# Side-chain replacements in a minibinder against an archaeal Mrr-like domain

The target is the restriction system protein Mrr-like N-terminal domain-containing protein from a Candidatus Bathyarchaeota archaeon, possibly represented here by a single domain.

Target sequence: MEKRTTKPEYIEPLLNTLKKLGKTEEETLYEQTYKTIKTKLYPSDRAILPNGEPRWRYQMQHMLDGLVESGKIIKKEGKIWVNENQRS

Starting binder, 85 residues: NLYPSKEEIHDIKSMDHEELLKKLKENPDFFFKMIDKDIENNPEKSKEDRELKKLLKLFENGKISKKDLKKLLIAVVKFLDKIDQ

Predicted structure:
């Protein structure tokens, strides 16, 4: 099996990018996060999944959904931002 | 476990074509059980489930064409999207 970026490794880049951008749209977050890590991605991260998406984007979406579910990130009315009131 | 977890569904949906084919070959009963459960729960909306089951049986028996193999993989992902909601 070829090496690939693990799911948890997407969390810090997503959080760091969102903190930098402030309130933004989900698609903007993925694009800007990708730009910060694209040189570190493995070829297998770029594989096109049967749903038509690259693996890296699908994995980012999954990890972002977890961050929203845990309350670390708020998604509301097409906007997304870090929950500054979350206790860790 | 009668139903896959959301994390398990995600792991399968994150597979490329070769990985998904391997999963289907190694454990076809896992998929058959999910499909049969969905047919049982939603008989009026089961046409696509029955078509997927037919393709999966052809795959299991080594009788699937290359064209139908691509149909199988797309249908599996569509099915997982449906049960994942």
């Amino acid at each position: 099996m070829e090496k690939r970026t693990t799911k948890p490794e997407y969390i810090e880049p997503l959080l760091n990018t969102l903190k930098k951008l402030g309130k933004t749209e989900e698609e903007t977050l993925y694009e800007q996060t990708y730009k910060t890590i694209k040189t570190k991605l493995y070829p297998s991260d770029r594989a096109i999944l049967p749903n038509g998406e690259p693996r890296w984007r699908y994995q980012m979406q999954h990890m972002l959904d977890g961050l929203v579910e845990s309350g670390k990130i708020i998604k509301k009315e097409g906007k997304i931002w870090v929950n500054e009131n979350q206790r860790s | 476990n009668l139903y896959p977890s959301k994390e398990e569904i995600h792991d399968i949906k994150s597979m490329d074509h070769e990985e998904l084919l391997k999963k289907l070959k190694e454990n076809p009963d896992f998929f058959f059980k999910m499909i049969d459960k969905d047919i049982e729960n939603n008989p009026e909306k089961s046409k696509e489930d029955r078509e997927l089951k037919k393709l999966l049986k052809l795959f299991e028996n080594g009788k699937i064409s290359k064209k139908d193999l691509k149909k199988l993989l797309i249908a599996v992902v569509k099915f997982l999207d449906k049960i994942d909601q």

The site combines the target's helical residues K7, R55, Y58, Q59 and H62 with loop residues R4 and A47 through N51. The binder meets it with helices 1, 2 and 5 and the loop after helix 1. All structures and effects are computed, not measured, and come from comparing predicted interfaces.

Each round applies replacements to the baseline, the best design so far. Replaced residues always belong to the binder, and their contact partners to the target.

## Round 1: E7→D, E19→D, V77→D

In helix 1, E7 forms a salt bridge with the target's K7 and a hydrogen bond with H62. E19 in helix 2 pairs with R4 and R55, and V77 in helix 5 rests against P50. Changing all three to aspartate is predicted to impair binding severely.

The variant has no reliable placement on the target. Shorter acids may fall short of their partners, and a charge may suit the proline surface poorly, but these effects cannot be separated.

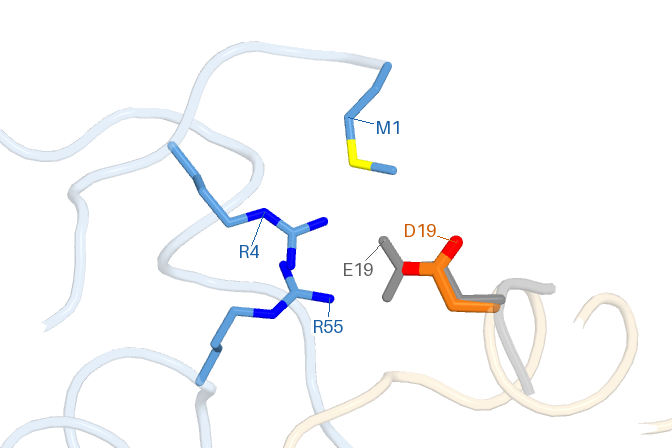
E19→D is overlaid on the earlier pose near target M1, R4 and R55, with the old side chain gray, the new one orange and target residues blue. Each close-up shows one of several predicted models, with close polar atoms joined by dashes; the text counts only contacts that most of the models share.

## Round 2: H10→E, D11→K, K37→D

H10 in helix 1 lies against the target's K7, Y58 and H62 and hydrogen-bonds to Q59. Its neighbor D11 pairs with K7, while K37 in helix 3 has no stable contact. The variant scores far below the baseline.

Its binding mode is uncertain. Losing the histidine ring and placing a lysine opposite the target's K7 are both plausible causes.

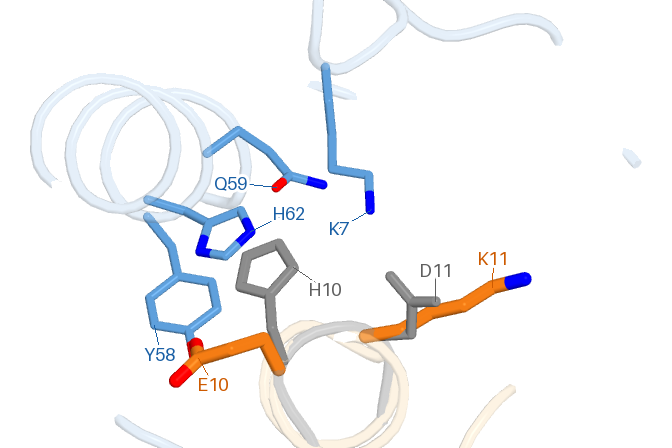
H10→E and D11→K are laid onto the earlier pose beside target K7, Y58, Q59 and H62.

## Round 3: F79→A

F79 sits in helix 5 and makes no persistent contact with the target. Alanine is predicted to be tolerated, with essentially no change.

A79 also stays clear of the target, so the ring appears to contribute little to the interface. The baseline keeps F79.

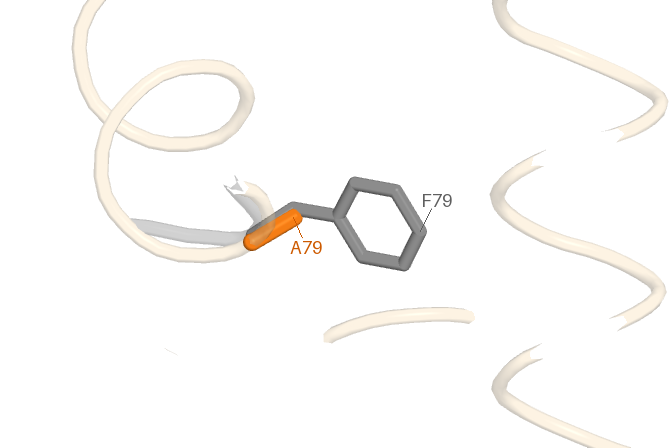
F79→A is shown with no target residue close enough to draw.

## Round 4: K13→Q

K13 in helix 1 leans on the target's Y58. With glutamine here, the design underperforms in silico by a wide margin.

No dependable complex emerges. Lysine can lay its hydrocarbon stem along an aromatic ring, and the shorter, polar glutamine probably offers Y58 less nonpolar surface.

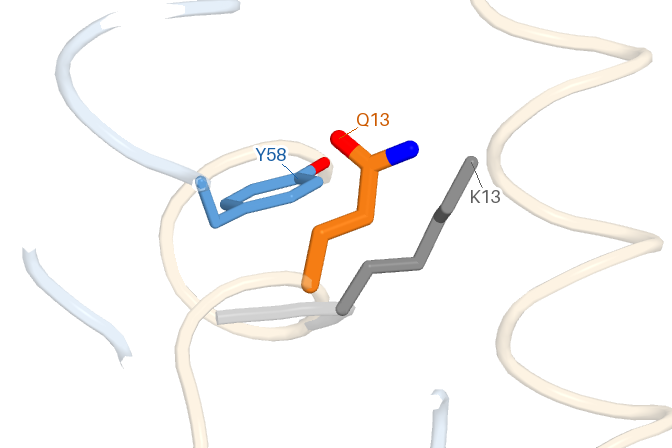
K13→Q appears next to target Y58.

## Round 5: H10→L, K13→M, S14→F

All three helix 1 residues touch the target's Y58. H10 also contacts K7, Q59 and H62, and S14 makes a backbone hydrogen bond with R55. The more hydrophobic set is predicted to be highly damaging.

The binder's position becomes unresolved. Leucine cannot reproduce histidine's hydrogen bonding, and phenylalanine may crowd the space that serine fills, though no one replacement can be blamed.

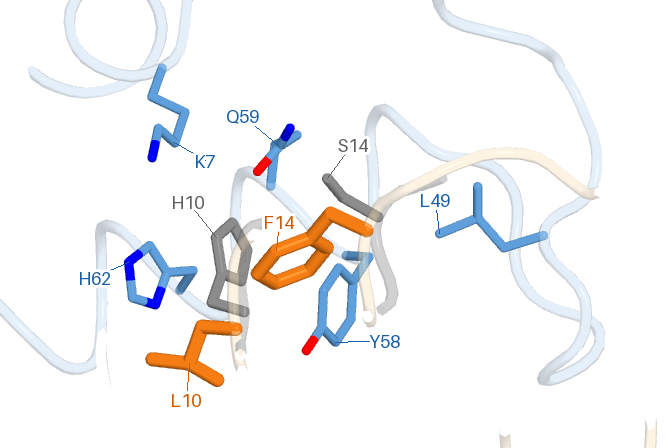
S14→F and H10→L are superimposed on the earlier pose among target K7, L49, Y58, Q59 and H62.

## Round 6: E19→A

E19 bridges two target arginines, R4 and R55. The alanine variant is predicted to bind much more weakly.

It cannot be placed with confidence. Since this single replacement removes the carboxylate shared by both arginines, those salt bridges are likely an anchor of the interface.

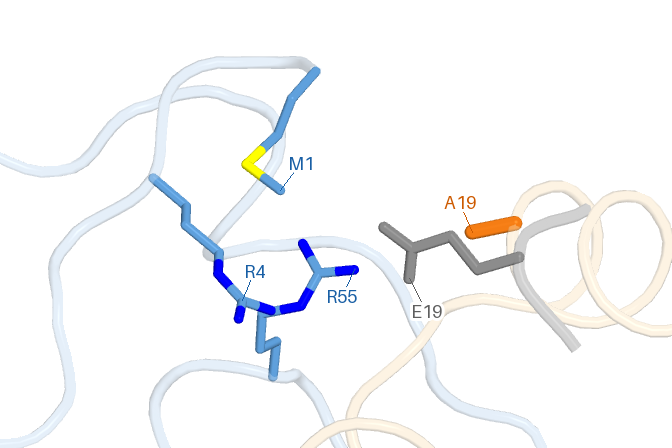
E19→A is shown with target M1, R4 and R55.

## Round 7: H10→Q

H10 packs among the target's K7, Y58 and H62 while hydrogen-bonding to Q59. Glutamine scores below the baseline.

The resulting pose is too uncertain to assign contacts. An amide can still form hydrogen bonds, which suggests that the flat histidine ring itself matters beside the target's two aromatic residues.

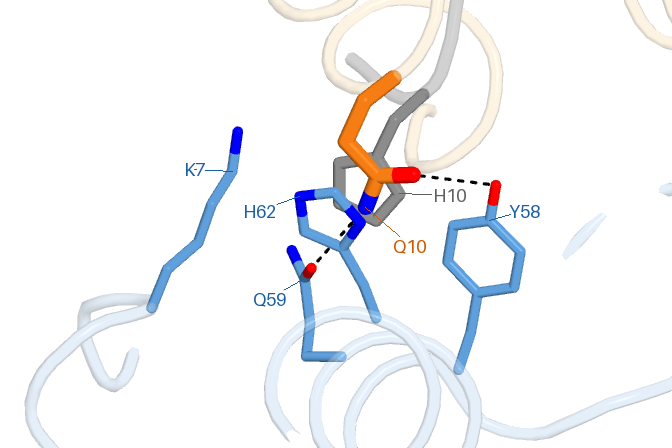
H10→Q is viewed against target K7, Y58, Q59 and H62.

## Round 8: H10→E, D16→T, D84→R

H10 contacts the target's K7, Y58, Q59 and H62, and D16, in the loop after helix 1, forms a salt bridge with R55. D84 in helix 5 has no regular partner. Together the replacements are predicted to impair binding.

No well-defined arrangement is found. The variant gives up both the histidine ring and an acid facing R55, and either loss could explain the result.

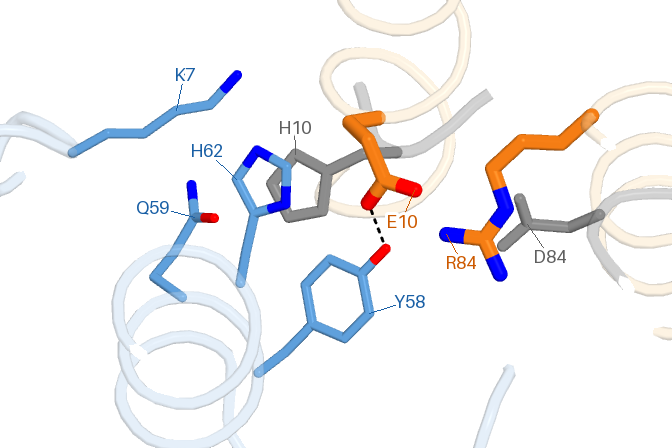
H10→E and D84→R are shown, with target K7, Y58, Q59 and H62 drawn.

## Round 9: K13→L, L73→A, D81→T

K13 lies against the target's Y58, whereas L73 and D81 in helix 5 make no lasting contact. This variant outperforms the baseline in silico, and all three replacements are carried forward.

L13 keeps the Y58 contact, A73 grazes P50, and T81 remains off the interface. The binder's H10 now hydrogen-bonds to Y58 instead of Q59. Leucine may cover the tyrosine well while removing a positive charge near a basic site, and alanine may let helix 5 approach P50. The credit belongs to the set, since none is tested alone.

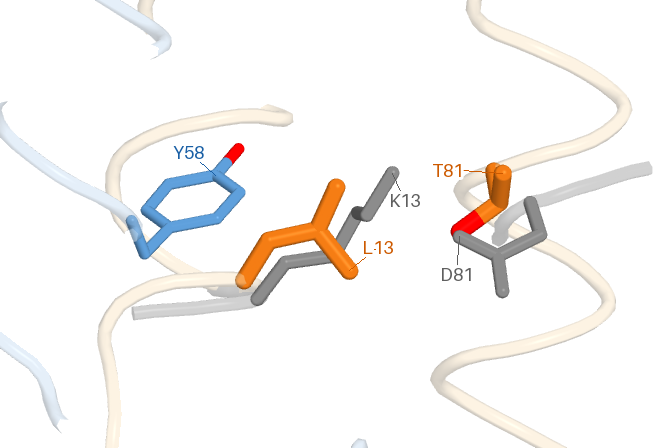
K13→L and D81→T are shown, with target Y58 drawn.

## Round 10: E7→R

The binder's E7 pairs with the target's K7 and hydrogen-bonds to H62. Reversing its charge is predicted to be severely damaging.

The binder no longer settles into a credible position. Arginine cannot make the salt bridge and probably repels the lysine.

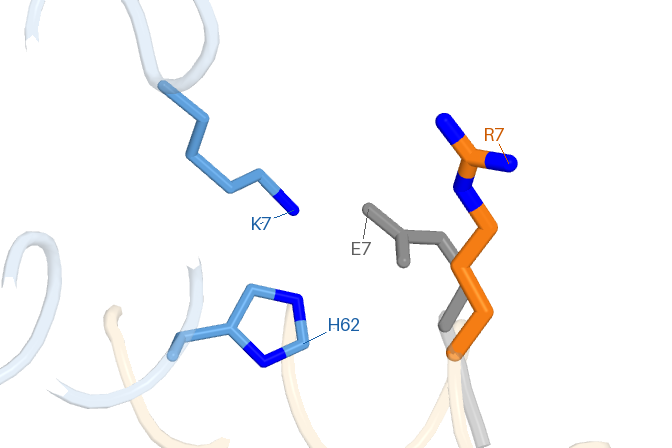
E7→R is drawn beside target K7 and H62.

## Round 11: E19→S

E19 still holds its salt bridges with the target's R4 and R55. Serine scores far below the baseline.

The complex is poorly defined, as it is with alanine. A short, neutral hydroxyl apparently cannot substitute for a carboxylate that reaches two arginines.

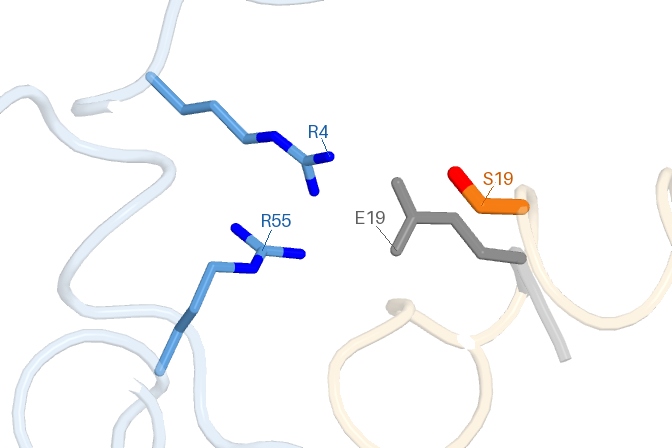
E19→S is shown near target R4 and R55.

## Round 12: D16→L

From its loop, D16 supplies a second acid to the target's R55. With leucine in its place, the binder is predicted to bind far more weakly.

No trustworthy pose remains. The target's A47 to P50 stretch offers nonpolar surface nearby, but any packing there seems unable to repay the lost salt bridge. Aspartate may also help shape the binder's loop.

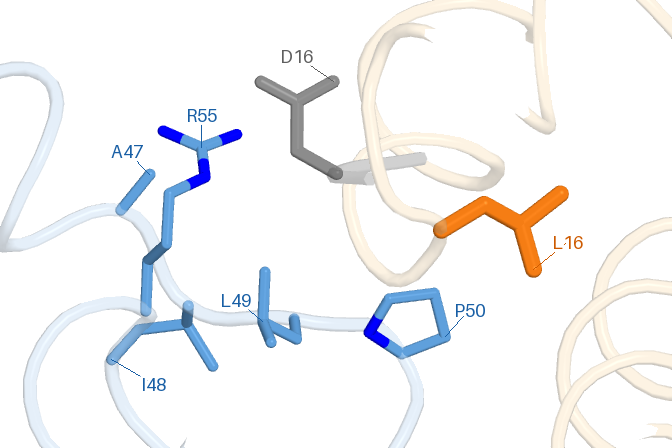
D16→L is overlaid on the earlier pose near target A47, I48, L49, P50 and R55.

## Round 13: H10→V, H17→I, E19→G

H10 hydrogen-bonds to the target's Y58 and packs with Y58 and H62. In helix 2, H17 only brushes P50, and E19 pairs with R4 and R55. The combination underperforms heavily in silico.

Its contacts cannot be read reliably. Positions 10 and 19 are each sensitive to single replacements, and glycine may also loosen the helix, so little can be concluded about I17.

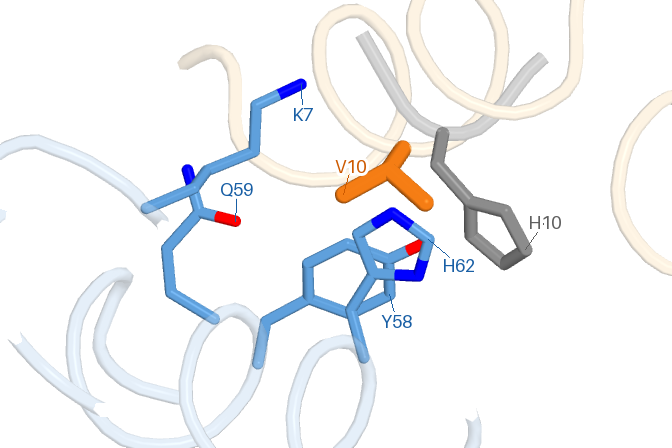
H10→V is laid onto the earlier pose beside target K7, Y58, Q59 and H62.

## Round 14: H17→F

H17 makes only marginal contact with the target's P50. Phenylalanine is predicted to improve binding and joins the baseline.

F17 also touches P50 only lightly, so the contacts do not explain the gain. A nonpolar aromatic ring may simply be a better neighbor for proline than the more polar histidine.

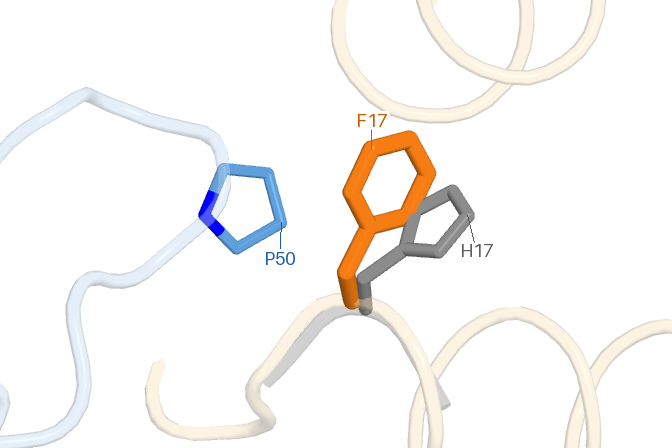
H17→F is shown beside target P50.

## Round 15: L13→I, E19→T, V77→I

L13 rests on the target's Y58, E19 bridges R4 and R55, and V77 meets P50. Introducing three β-branched side chains is predicted to impair binding greatly.

The model leaves the binding mode in doubt. Loss of the E19 charge could suffice, given the alanine and serine results, so the effects of the two isoleucines remain unknown.

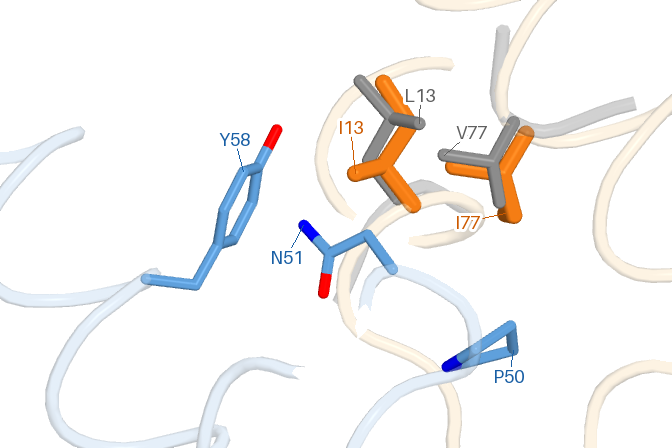
V77→I and L13→I are shown with target P50, N51 and Y58.

## Round 16: V77→S

V77 presents a branched, nonpolar side chain to the target's P50. Serine is predicted to be advantageous and is carried forward.

S77 preserves the contact, and the binder's A73 now packs against P50 as well. A small, uncharged residue probably lets helix 5 sit closer to the target loop. The earlier aspartate and isoleucine variants are compatible with this view, although both carry other replacements.

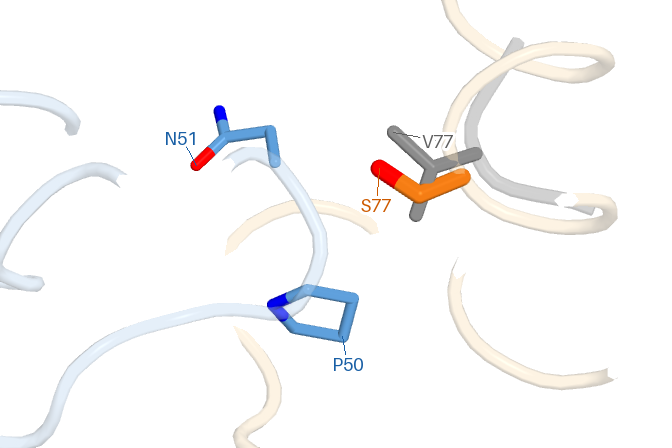
V77→S appears next to target P50 and N51.

## Round 17: H10→N, D16→Y, L20→F

H10 engages the target's Y58 and H62, D16 pairs with R55, and L20 in helix 2 just reaches P50. This design scores far below the baseline.

It yields no convincing complex. Changes at positions 10 and 16 are each costly alone in earlier rounds and probably contribute here, leaving the role of F20 unclear.

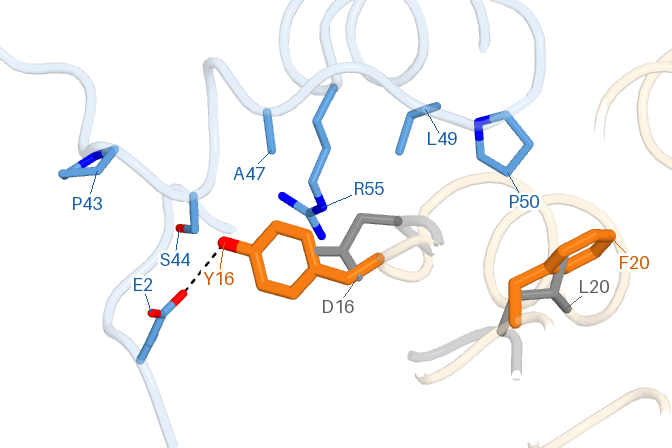
D16→Y and L20→F are shown near target residues including A47, L49, P50 and R55.

## Round 18: H10→D

H10 sits against the target's Y58 and H62 and forms a hydrogen bond with Y58. The aspartate variant is predicted to bind more weakly, and the baseline keeps histidine.

D10 hydrogen-bonds to both Y58 and H62 and still packs against H62, but the packing with Y58 is lost. As with glutamine, polar groups seem not to make up for the missing ring.

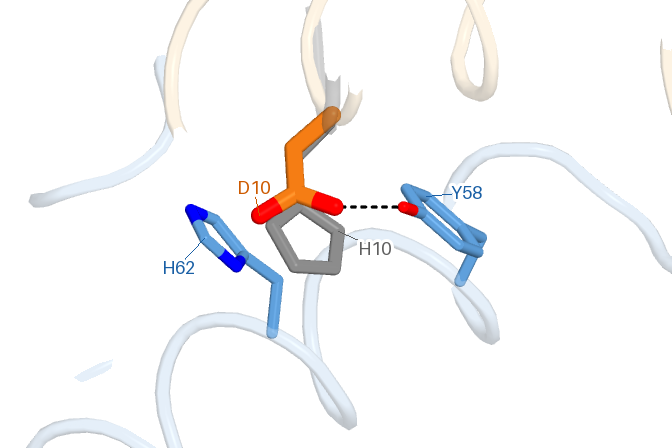
H10→D is drawn with target Y58 and H62.

## Final design

The best design is the one from round 16, carrying K13→L, H17→F, L73→A, V77→S and D81→T. It scores far above the starting binder, and its interface is predicted with confidence.

Final sequence: NLYPSKEEIHDILSMDFEELLKKLKENPDFFFKMIDKDIENNPEKSKEDRELKKLLKLFENGKISKKDLKKLAIAVSKFLTKIDQ

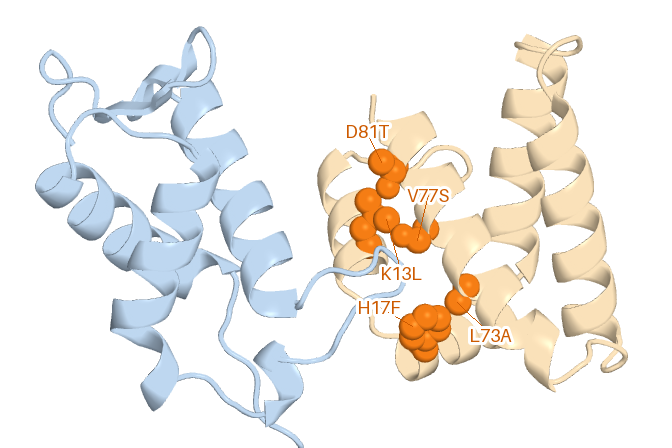
The whole final complex shows the target in pale blue, the binder in pale orange and the side chains that differ from the start as orange spheres.

## What the target wants from a binder

The predictions favor acids opposite the target's basic residues. The binder's E19 pairs with R4 and R55, D16 with R55, and E7 and D11 with the target's K7. Single replacements support the need for an acid at positions 7, 16 and 19, while D11 is changed only in combination.

Around the target's Y58 and H62, the predictions favor histidine at binder position 10, where it provides both ring packing and a hydrogen bond. Position 13 appears to need nonpolar surface against Y58, supplied by leucine in the final design. S14 adds packing with Y58 and a backbone hydrogen bond with R55, though its side chain is never tested alone.

At the target's P50, the favored arrangement is an aromatic F17 with small residues on helix 5, namely S77 and, on less direct evidence, A73. All three pack against the proline in the final model.

The changes to avoid, on these predictions, are removing the acids that face R4 and R55, placing a positive charge opposite the target's K7, substituting glutamine at binder position 13, and trading the H10 ring for a nonaromatic side chain, even one that adds a hydrogen bond.